An antibody Fv against a lipoate--protein ligase from Thermoprotei

The surface this Fv covers on the Thermoprotei lipoate--protein ligase centres on a loop rich in aromatic residues and the glutamate-bearing helix that follows it. Alongside lies the end of a second helix, which runs out into another loop. The site thus offers rings to lean against, charges to pair with and backbone groups open to hydrogen bonding.

Target sequence: MLRKFVFKAKKGLIRVKVDANGTIHEIQITGDFFIYPEEALPLLEKKLIGTPYEKEEVKRAISSFVRENNVQMPFVTEEDFVRAIMGES

Starting Fv: VH: QVQLQESGPGLVKPSETLSLTCTVSGFSITSSANHWVRQAPGKGLEWLGVILPDGETVYNTPFTSRLTISVDTSKNQFSLKLSSVTAADTAVYYCARGNKRAQYHWGQGTLVTVSS VL: EIVLTQSPDFQSVTPKEKVTITCRASQSVGLLFHWYQQKPDQSPKLLIKHIDELQSGIPSRFSGSGSGTDFTLTINSLEAEDAATYYCQQGRQKPLTFGQGTKLEIK

Co-folded model of the target and the binder:
Amino acid sequence: MLRKFVFKAKKGLIRVKVDANGTIHEIQITGDFFIYPEEALPLLEKKLIGTPYEKEEVKRAISSFVRENNVQMPFVTEEDFVRAIMGES
Amino acid sequence: QVQLQESGPGLVKPSETLSLTCTVSGFSITSSANHWVRQAPGKGLEWLGVILPDGETVYNTPFTSRLTISVDTSKNQFSLKLSSVTAADTAVYYCARGNKRAQYHWGQGTLVTVSS
Amino acid sequence: EIVLTQSPDFQSVTPKEKVTITCRASQSVGLLFHWYQQKPDQSPKLLIKHIDELQSGIPSRFSGSGSGTDFTLTINSLEAEDAATYYCQQGRQKPLTFGQGTKLEIK
């Protein structure tokens, strides 16, 4: 089932296009936020493929990815991404 | 089509400042991390530093007192200044970029010789 | 600072042989690990990003593998045009660092 969300973080927008049927089959994350290393975004998208489409599972996947790859996001939080992916305003 | 081109003097005297400009086309420098890398003749690649999309700079430790990386967004250019140069700073200097889509591009490089 | 140590420093190779180049990181680099090829008087060319993602236009005889701190570039059946210097590079931590390089020559 394809879902599209726009999440307004304190500084920037996170746009998500996610296709999930129990698990995430495809996901695209875009927006005007900053993320480093710059290549982290497509790697996060790849990490999320196969993740159960449940808030705690998505949260766990993002948290481990950020820690493993030393990801910095100066003006958005991990929770902002979780909420954007799950479609919470 | 994305392109990066280094420009600046090919010869710099010792103790002076090495100044290079990277002119880019096909992308906005504010949408990328913009790097400087150098390679002394016959040696390996050495990362000098980066200016990030949010304006923050990070320099490699040996260069923190001598290196300045800056942008000129109106010209879509970013620049390198390396002060107090010696013969050890003779190298090919490359500009390079990476963006949020993991796209990477390098300039062709420019040789800078530090000599009296 | 993450130090990348390549092996070997130099290898003279007969065409059609399998070539293996290793790179060891002083600490984990996650997925932020890449291989470059550099020919004389040319800028570095990205071969493989993120450990095993072969770049467009790079022959399928090139492959990358590894995880954590130990990584391998493999060239199955070396071609003459593969004579070059190869560098590994990590992007996990600034300063970004390269391996010291591995020079491949054709016998």

Nothing here has been measured: all structures and all effects on binding are a model's predictions. Residues are numbered sequentially along each chain; the binder's carry VH or VL, and those without a prefix belong to the target.

In the starting complex, VH Leu52, VH Pro53 and VH Asp54 of CDR-H2 cover the aromatic patch formed by Phe34 and Tyr36. From CDR-H3, VH Lys100 reaches the backbone of Gly31 and Phe33, while VH Arg101 pairs with Glu45. Both chains surround Glu39, which forms hydrogen bonds with VH Tyr104 and VL His34. Farther along, VL Leu31 lies against Leu43, VL Glu53 pairs with Lys46, and VL Arg92 engages the stretch from Arg67 to Asn70. Each candidate is made from, and compared with, the best design so far, called the incumbent.

Should VH Leu52 to Gln and VL Arg92 to Lys be made together, predicted recognition of the target deteriorates sharply. In the incumbent, the leucine rests on Tyr36, and the arginine hydrogen-bonds to the backbone of Arg67 and Glu68. Glutamine brings a polar amide to an aromatic surface, while lysine keeps the charge but lacks arginine's broad, flat array of donors. The candidate cannot be placed reliably on the target, and the loss cannot be assigned to either substitution alone.

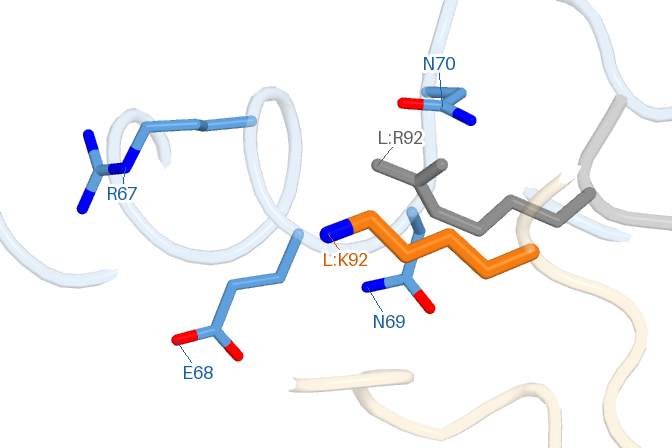
VL Arg92 to Lys is shown beside Arg67, Glu68, Asn69 and Asn70, with the old side chain gray, the new one orange and the target's residues blue. Dashes in these pictures mark polar contacts in a single prediction; only those that persist from model to model count as bonds in the text.

From what the model says, VH Ala102 to Val likely diminishes binding greatly. The alanine sits against Glu39, and with valine no dependable arrangement of the complex emerges. Valine branches close to the backbone, so a reasonable inference is that this spot has too little room for it.

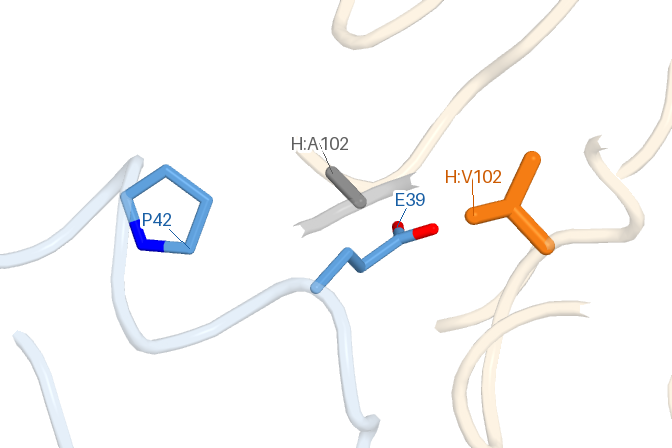
VH Ala102 to Val is laid onto the incumbent's pose, near Glu39 and Pro42.

Think of VH Leu52 to Gly as a major downgrade to predicted binding. Glycine removes the side chain that lies against Tyr36, and the position of the Fv becomes uncertain. The lost nonpolar contact is a likely cause, although glycine may also loosen CDR-H2.

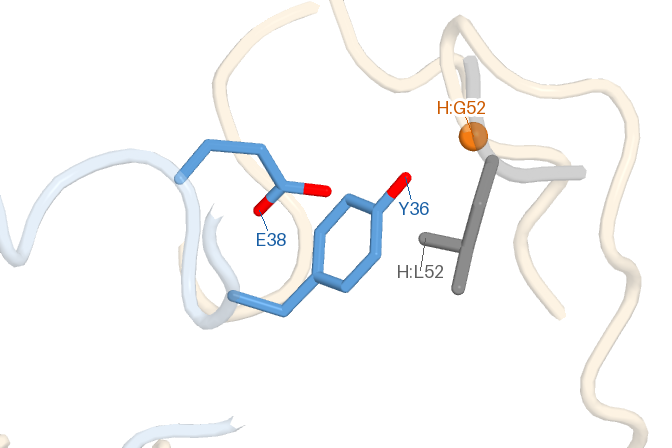
VH Leu52 to Gly is superimposed on the incumbent's pose, with Tyr36 and Glu38.

The candidate carrying VH Arg101 to Leu enters as a large predicted regression from the incumbent. Arginine forms a salt bridge with Glu45 on the target's helix. Leucine is shorter and uncharged, and the model finds no convincing placement for the candidate, which suggests that hydrophobic bulk cannot stand in for the charge pair.

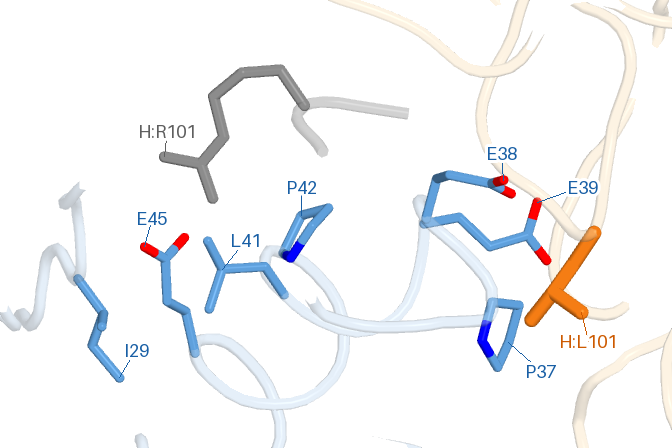
VH Arg101 to Leu is laid onto the incumbent's pose, among residues including Ile29, Leu41, Pro42 and Glu45.

If VH Lys100 to Leu is made, recognition is expected to deteriorate severely. Lysine does two jobs here, lying along Ile35 and Leu41 while hydrogen-bonding to the backbone of Gly31 and Phe33. Leucine could in principle supply the nonpolar contact, but its side chain has no donor. The candidate's binding geometry is left unresolved, hinting that the charged tip matters.

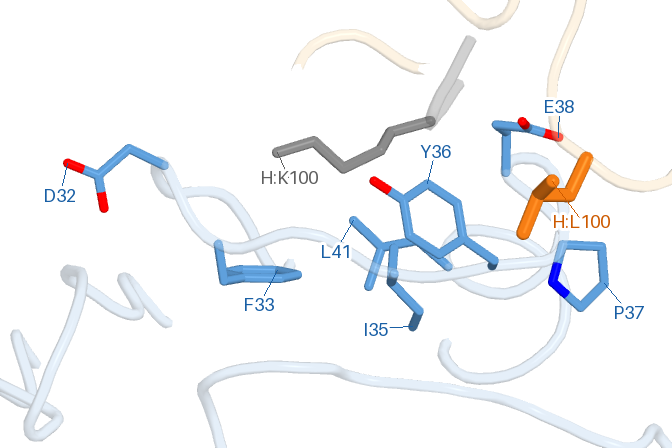
VH Lys100 to Leu is overlaid on the incumbent's pose, near Phe33, Ile35, Glu38 and Leu41.

According to the model, VL Gln93 to Asn likely enhances binding. The glutamine in CDR-L3 only grazes Asn70, whereas asparagine forms a hydrogen bond with it. Both carry the same amide, so the gain probably comes from geometry: a chain shorter by one methylene sets that group where its partner can use it. This candidate becomes the incumbent.

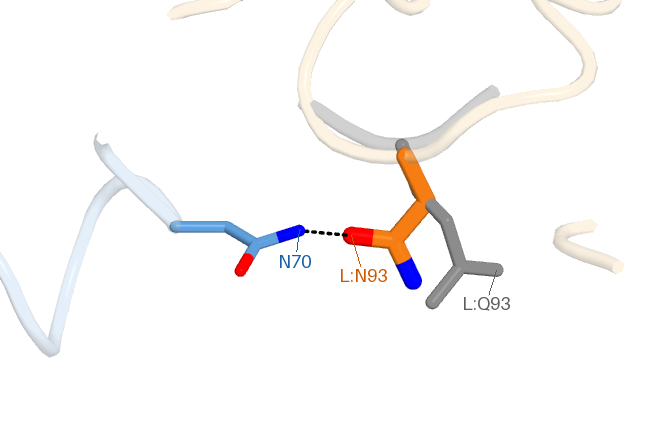
VL Gln93 to Asn is shown next to Asn70.

VH Lys100 to Gly is best regarded as a steep downgrade to computed binding. In the new incumbent, the lysine bonds to the backbone of Gly31 and rests against Ile35 and Leu41. Glycine has neither the polar tip nor the hydrocarbon stem for these contacts, and no trustworthy complex results.

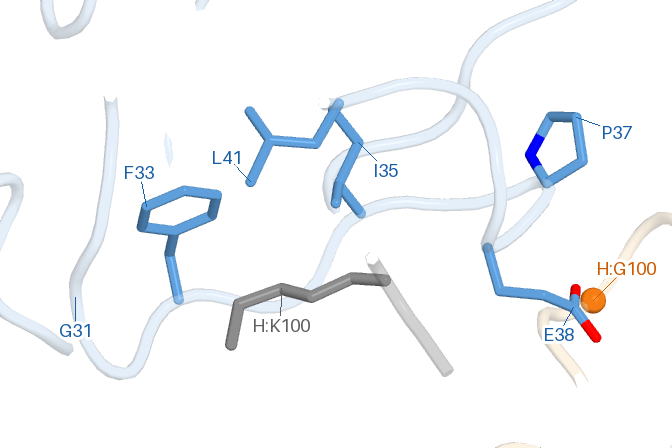
VH Lys100 to Gly is laid onto the incumbent's pose, near Gly31, Phe33, Ile35 and Leu41.

The pairing of VH Leu52 to Asn with VL Arg92 to Tyr registers as a large regression in modelled binding. Asparagine offers Tyr36 less nonpolar surface than leucine does, and tyrosine puts a neutral ring where arginine bonds to the backbone of Arg67 and Glu68. Either could be costly, but their effects are not separated, and the predicted structure is too uncertain to show new contacts.

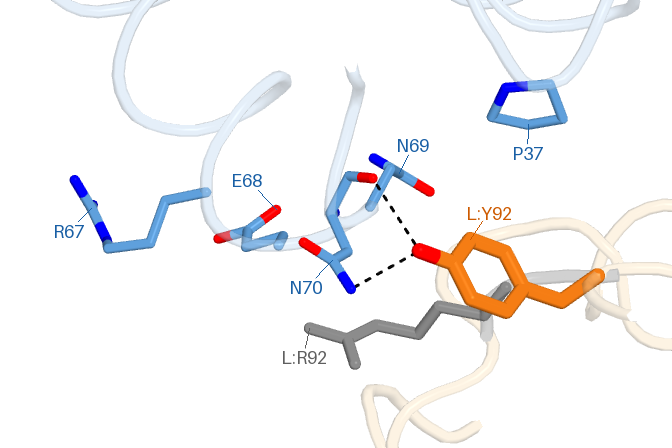
VL Arg92 to Tyr is shown with Pro37 and the stretch from Arg67 to Asn70.

Should VL Gln55 to Glu be made, recognition is predicted to improve. Neither side chain at this CDR-L2 position keeps a steady contact with the target. Elsewhere, VH Ala33 comes to lie against Phe34 and Tyr36 and bonds through its backbone to Glu38, while VH Asp54 gives up its packing on those rings and VH Tyr104 its packing on Glu39. The effect appears indirect, and the contacts do not explain it. The substitution is carried forward with VL Asn93.

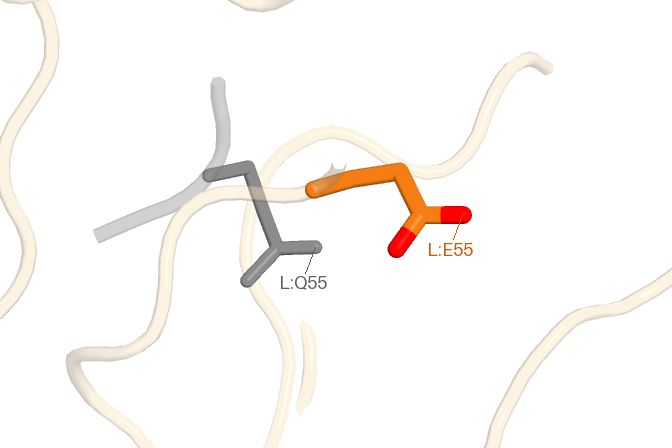
VL Gln55 to Glu is shown with no target residue close enough to be drawn.

By the model's account, VH Lys100 to Ser likely weakens binding a great deal. Lysine's bonds to the backbone of Gly31 and Phe33 disappear, and serine instead hydrogen-bonds to Glu38 as the Fv shifts on the target. VH Asn99 picks up Glu38 and Glu39, and VH Arg101 meets Pro37, but VH Ala33 loses its contacts. New hydrogen bonds need not make a better interface, and these apparently fail to replace what the longer side chain reaches.

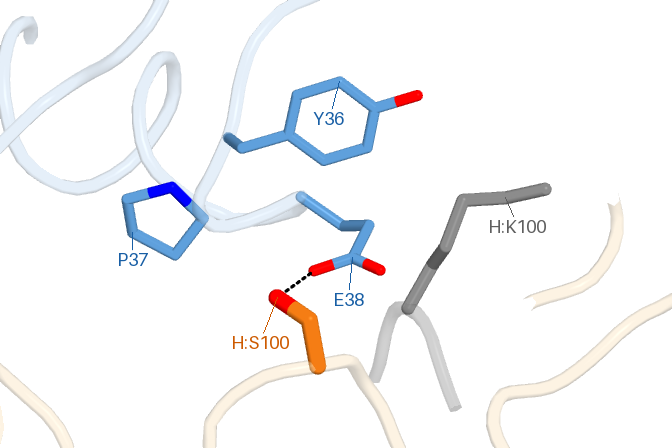
VH Lys100 to Ser is shown near Tyr36, Pro37 and Glu38, with the incumbent laid onto the candidate's pose.

Think of VH Gly98 to Val together with VL Gly91 to Ser as an upgrade to predicted binding. Both glycines make only glancing contact with the target. Their replacements converge on Glu39, the valine packing against it and the serine forming a hydrogen bond. This suits a glutamate, which has a nonpolar stem as well as a carboxylate. VH Pro53 also gains contact with Tyr36 and Glu38, and VH Asp54 with Phe34, as VH Ala33 disengages. The credit belongs to the pair, and both pass into the incumbent.

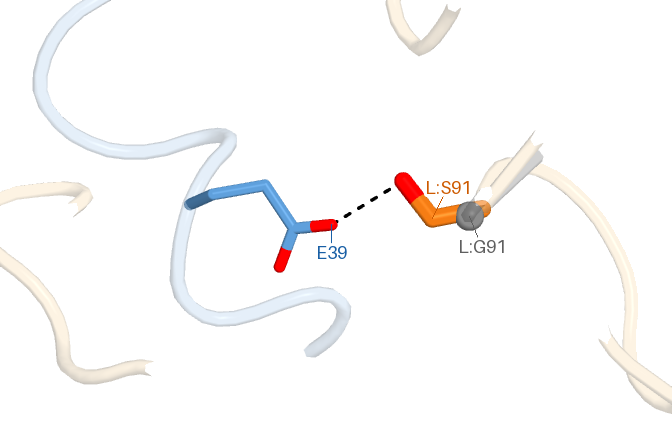
VL Gly91 to Ser is shown beside Glu39.

VL Asn93 to Tyr counts as a large predicted regression from that incumbent. Tyrosine still lies against Asn70 but no longer hydrogen-bonds to it, and VL His50 loses its packing on Glu39. Taken with the earlier glutamine, this suggests that the position favors a short, well-placed polar group over a larger side chain, even one capable of hydrogen bonding.

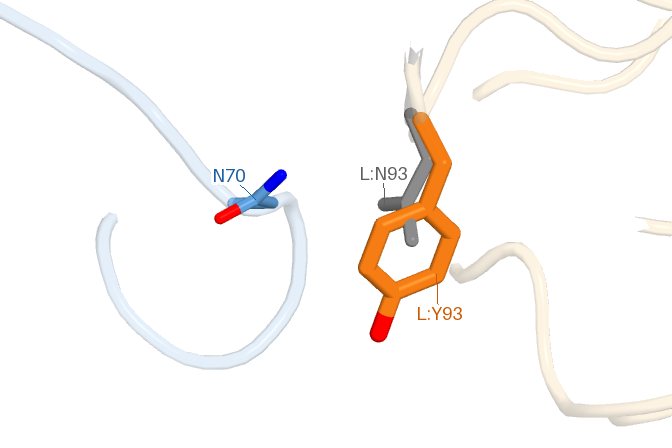
VL Asn93 to Tyr is shown next to Asn70.

If VH Val98 to Phe and VH Lys100 to Ser are both made, computed recognition deteriorates sharply. Phenylalanine gives up valine's contact with Glu39 and merely brushes Glu38. Serine skims Glu38, Glu39 and Pro42, with no bond to Gly31 or Phe33. CDR-H2 also loosens, as VH Pro53 leaves Tyr36 and Glu38 and the backbone of VH Asp54 loses its bond to Tyr36. Since the serine is damaging by itself in an earlier candidate, the phenylalanine's share is unclear.

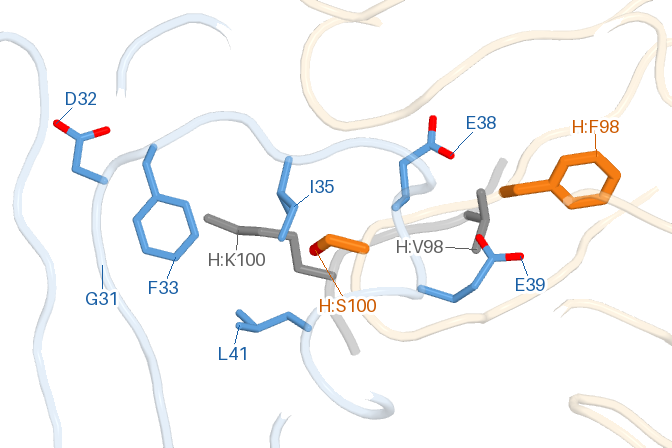
VH Lys100 to Ser and VH Val98 to Phe are shown with Gly31, Phe33, Ile35, Glu38, Glu39 and Leu41.

From what the model says, VH Val98 to Lys combined with VL Arg92 to Asn likely diminishes binding greatly. The new lysine lies against Glu38 and forms a salt bridge with Glu39, while VH Pro53 and VH Lys100 lose their hold on Glu38. The asparagine keeps only the bond from its own backbone to Asn70, leaving Arg67 and Glu68 behind. Gains elsewhere, including a hydrogen bond from VH Arg101 to the backbone of Ile29, do not compensate. Crowding around Glu38, the missing arginine or both may outweigh the added charge pair.

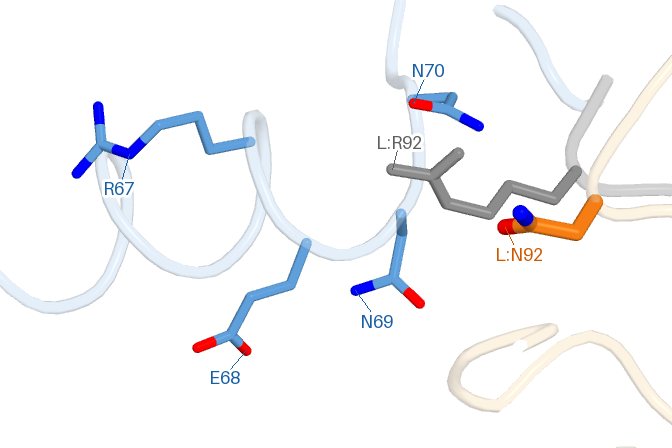
VL Arg92 to Asn is shown beside Arg67, Glu68, Asn69 and Asn70.

Consider VH Lys100 to Asn a downgrade to expected binding. Asparagine retains contact with Leu41 but loses Ile35, Glu38 and the backbone of Gly31 and Phe33. Around Glu39, the packing of VH Tyr104 and a hydrogen bond from VL His50 also lapse. With leucine, glycine and serine likewise falling short, the position seems to need length and a charged donor together.

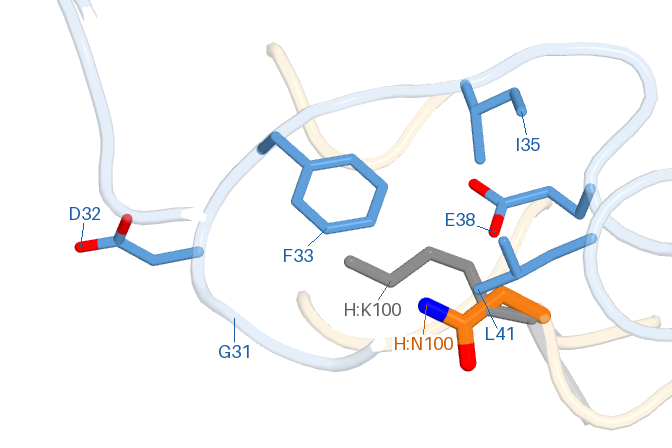
VH Lys100 to Asn is shown among Gly31, Phe33, Ile35, Glu38 and Leu41.

The candidate with VH Asp54 to Leu and VL Arg92 to Lys enters as a predicted regression from the incumbent. Leucine stays on Phe34 and reaches Pro74 and Phe75, but forfeits the packing and hydrogen bonds at Tyr36. Lysine preserves most of arginine's contacts, including the bond to the backbone of Glu68, yet misses that to Arg67. VL His50 also loses its packing on Glu39. Each substitution sacrifices hydrogen bonding, so either may contribute.

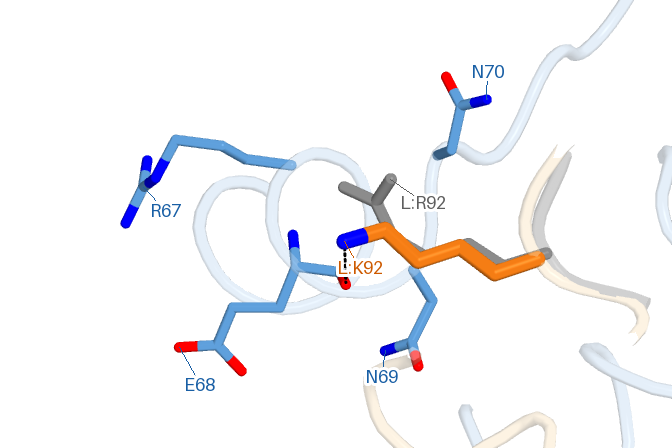
VL Arg92 to Lys is shown along the stretch from Arg67 to Asn70.

Should VH Ser32 to Tyr and VH Pro53 to Ile be made, modelled recognition deteriorates. The serine in CDR-H1 has only marginal contact with Glu38, and the larger tyrosine finds no lasting partner. Isoleucine keeps proline's contact with Phe34 but not those with Tyr36 and Glu38, and the backbone of VH Lys100 loses its bond to Glu38. Proline's ring may hold CDR-H2 in a shape that fits this patch, though the paired change cannot establish that.

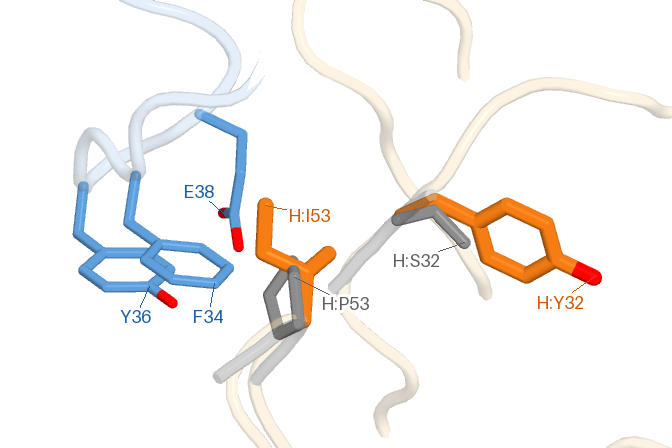
VH Pro53 to Ile and VH Ser32 to Tyr are shown with Phe34, Tyr36 and Glu38.

The model indicates that VH Asn99 to Arg likely reduces binding by a wide margin. Like the asparagine, arginine stays at the fringe of Glu38 and Glu39, forming no salt bridge with either, and VH Asp54 loses a hydrogen bond to Tyr36. These small changes do not account for so large an effect, but they show that a positive charge near acidic residues does not guarantee a pairing.

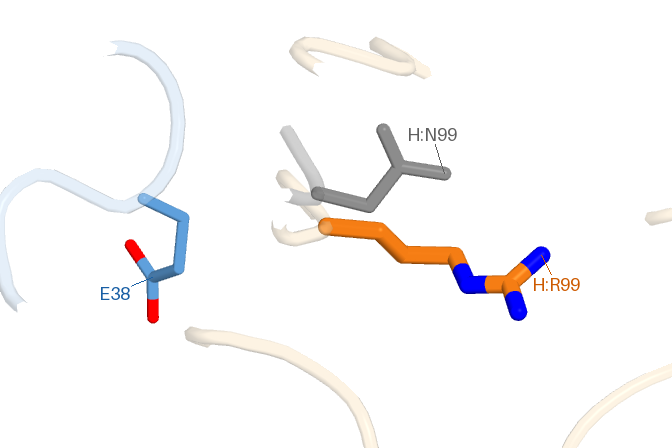
VH Asn99 to Arg is shown near Glu38.

The best design of the series combines VH Gly98 to Val, VL Gln55 to Glu, VL Gly91 to Ser and VL Gln93 to Asn. Its predicted binding is far better than that of the starting Fv, and its interface is modelled with confidence.

Final Fv: VH: QVQLQESGPGLVKPSETLSLTCTVSGFSITSSANHWVRQAPGKGLEWLGVILPDGETVYNTPFTSRLTISVDTSKNQFSLKLSSVTAADTAVYYCARVNKRAQYHWGQGTLVTVSS VL: EIVLTQSPDFQSVTPKEKVTITCRASQSVGLLFHWYQQKPDQSPKLLIKHIDELESGIPSRFSGSGSGTDFTLTINSLEAEDAATYYCQQSRNKPLTFGQGTKLEIK

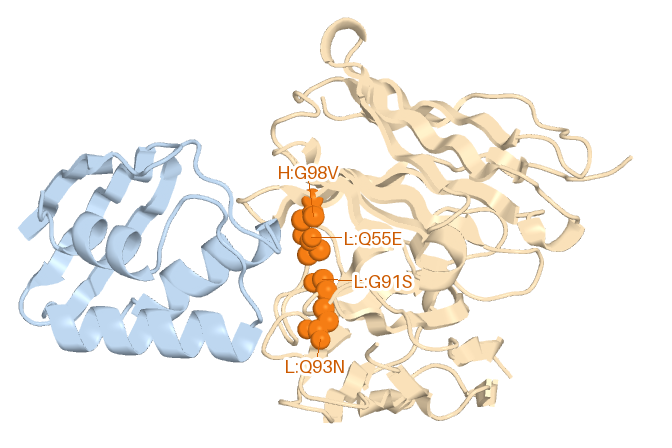
The whole final complex is shown with the target pale blue, the binder pale orange and the side chains that differ from the start as orange spheres.

Against this target, the predictions favor long, positively charged side chains where each has a definite partner: VH Lys100 at the backbone of Gly31 and Phe33, and VH Arg101 at Glu45. VL Arg92 appears to play a similar part at the backbone of Arg67 and Glu68, although it is only ever varied alongside another position. Over Phe34 and Tyr36, they favor the nonpolar VH Leu52 and, on the weaker evidence of paired substitutions, VH Pro53 and the hydrogen-bonding VH Asp54.

Elsewhere the preference is for compact residues. Glu39 is best served by a small VH Ala102 and by the nonpolar VH Val98 together with the hydroxyl of VL Ser91, and Asn70 by the short amide of VL Asn93. VL Glu55 is favored for reasons the contacts leave open. The predictions argue against shortening or neutralizing the basic anchors, stripping the cover from Tyr36, enlarging VH Ala102 or VL Asn93, and adding positive charge merely because a glutamate is nearby.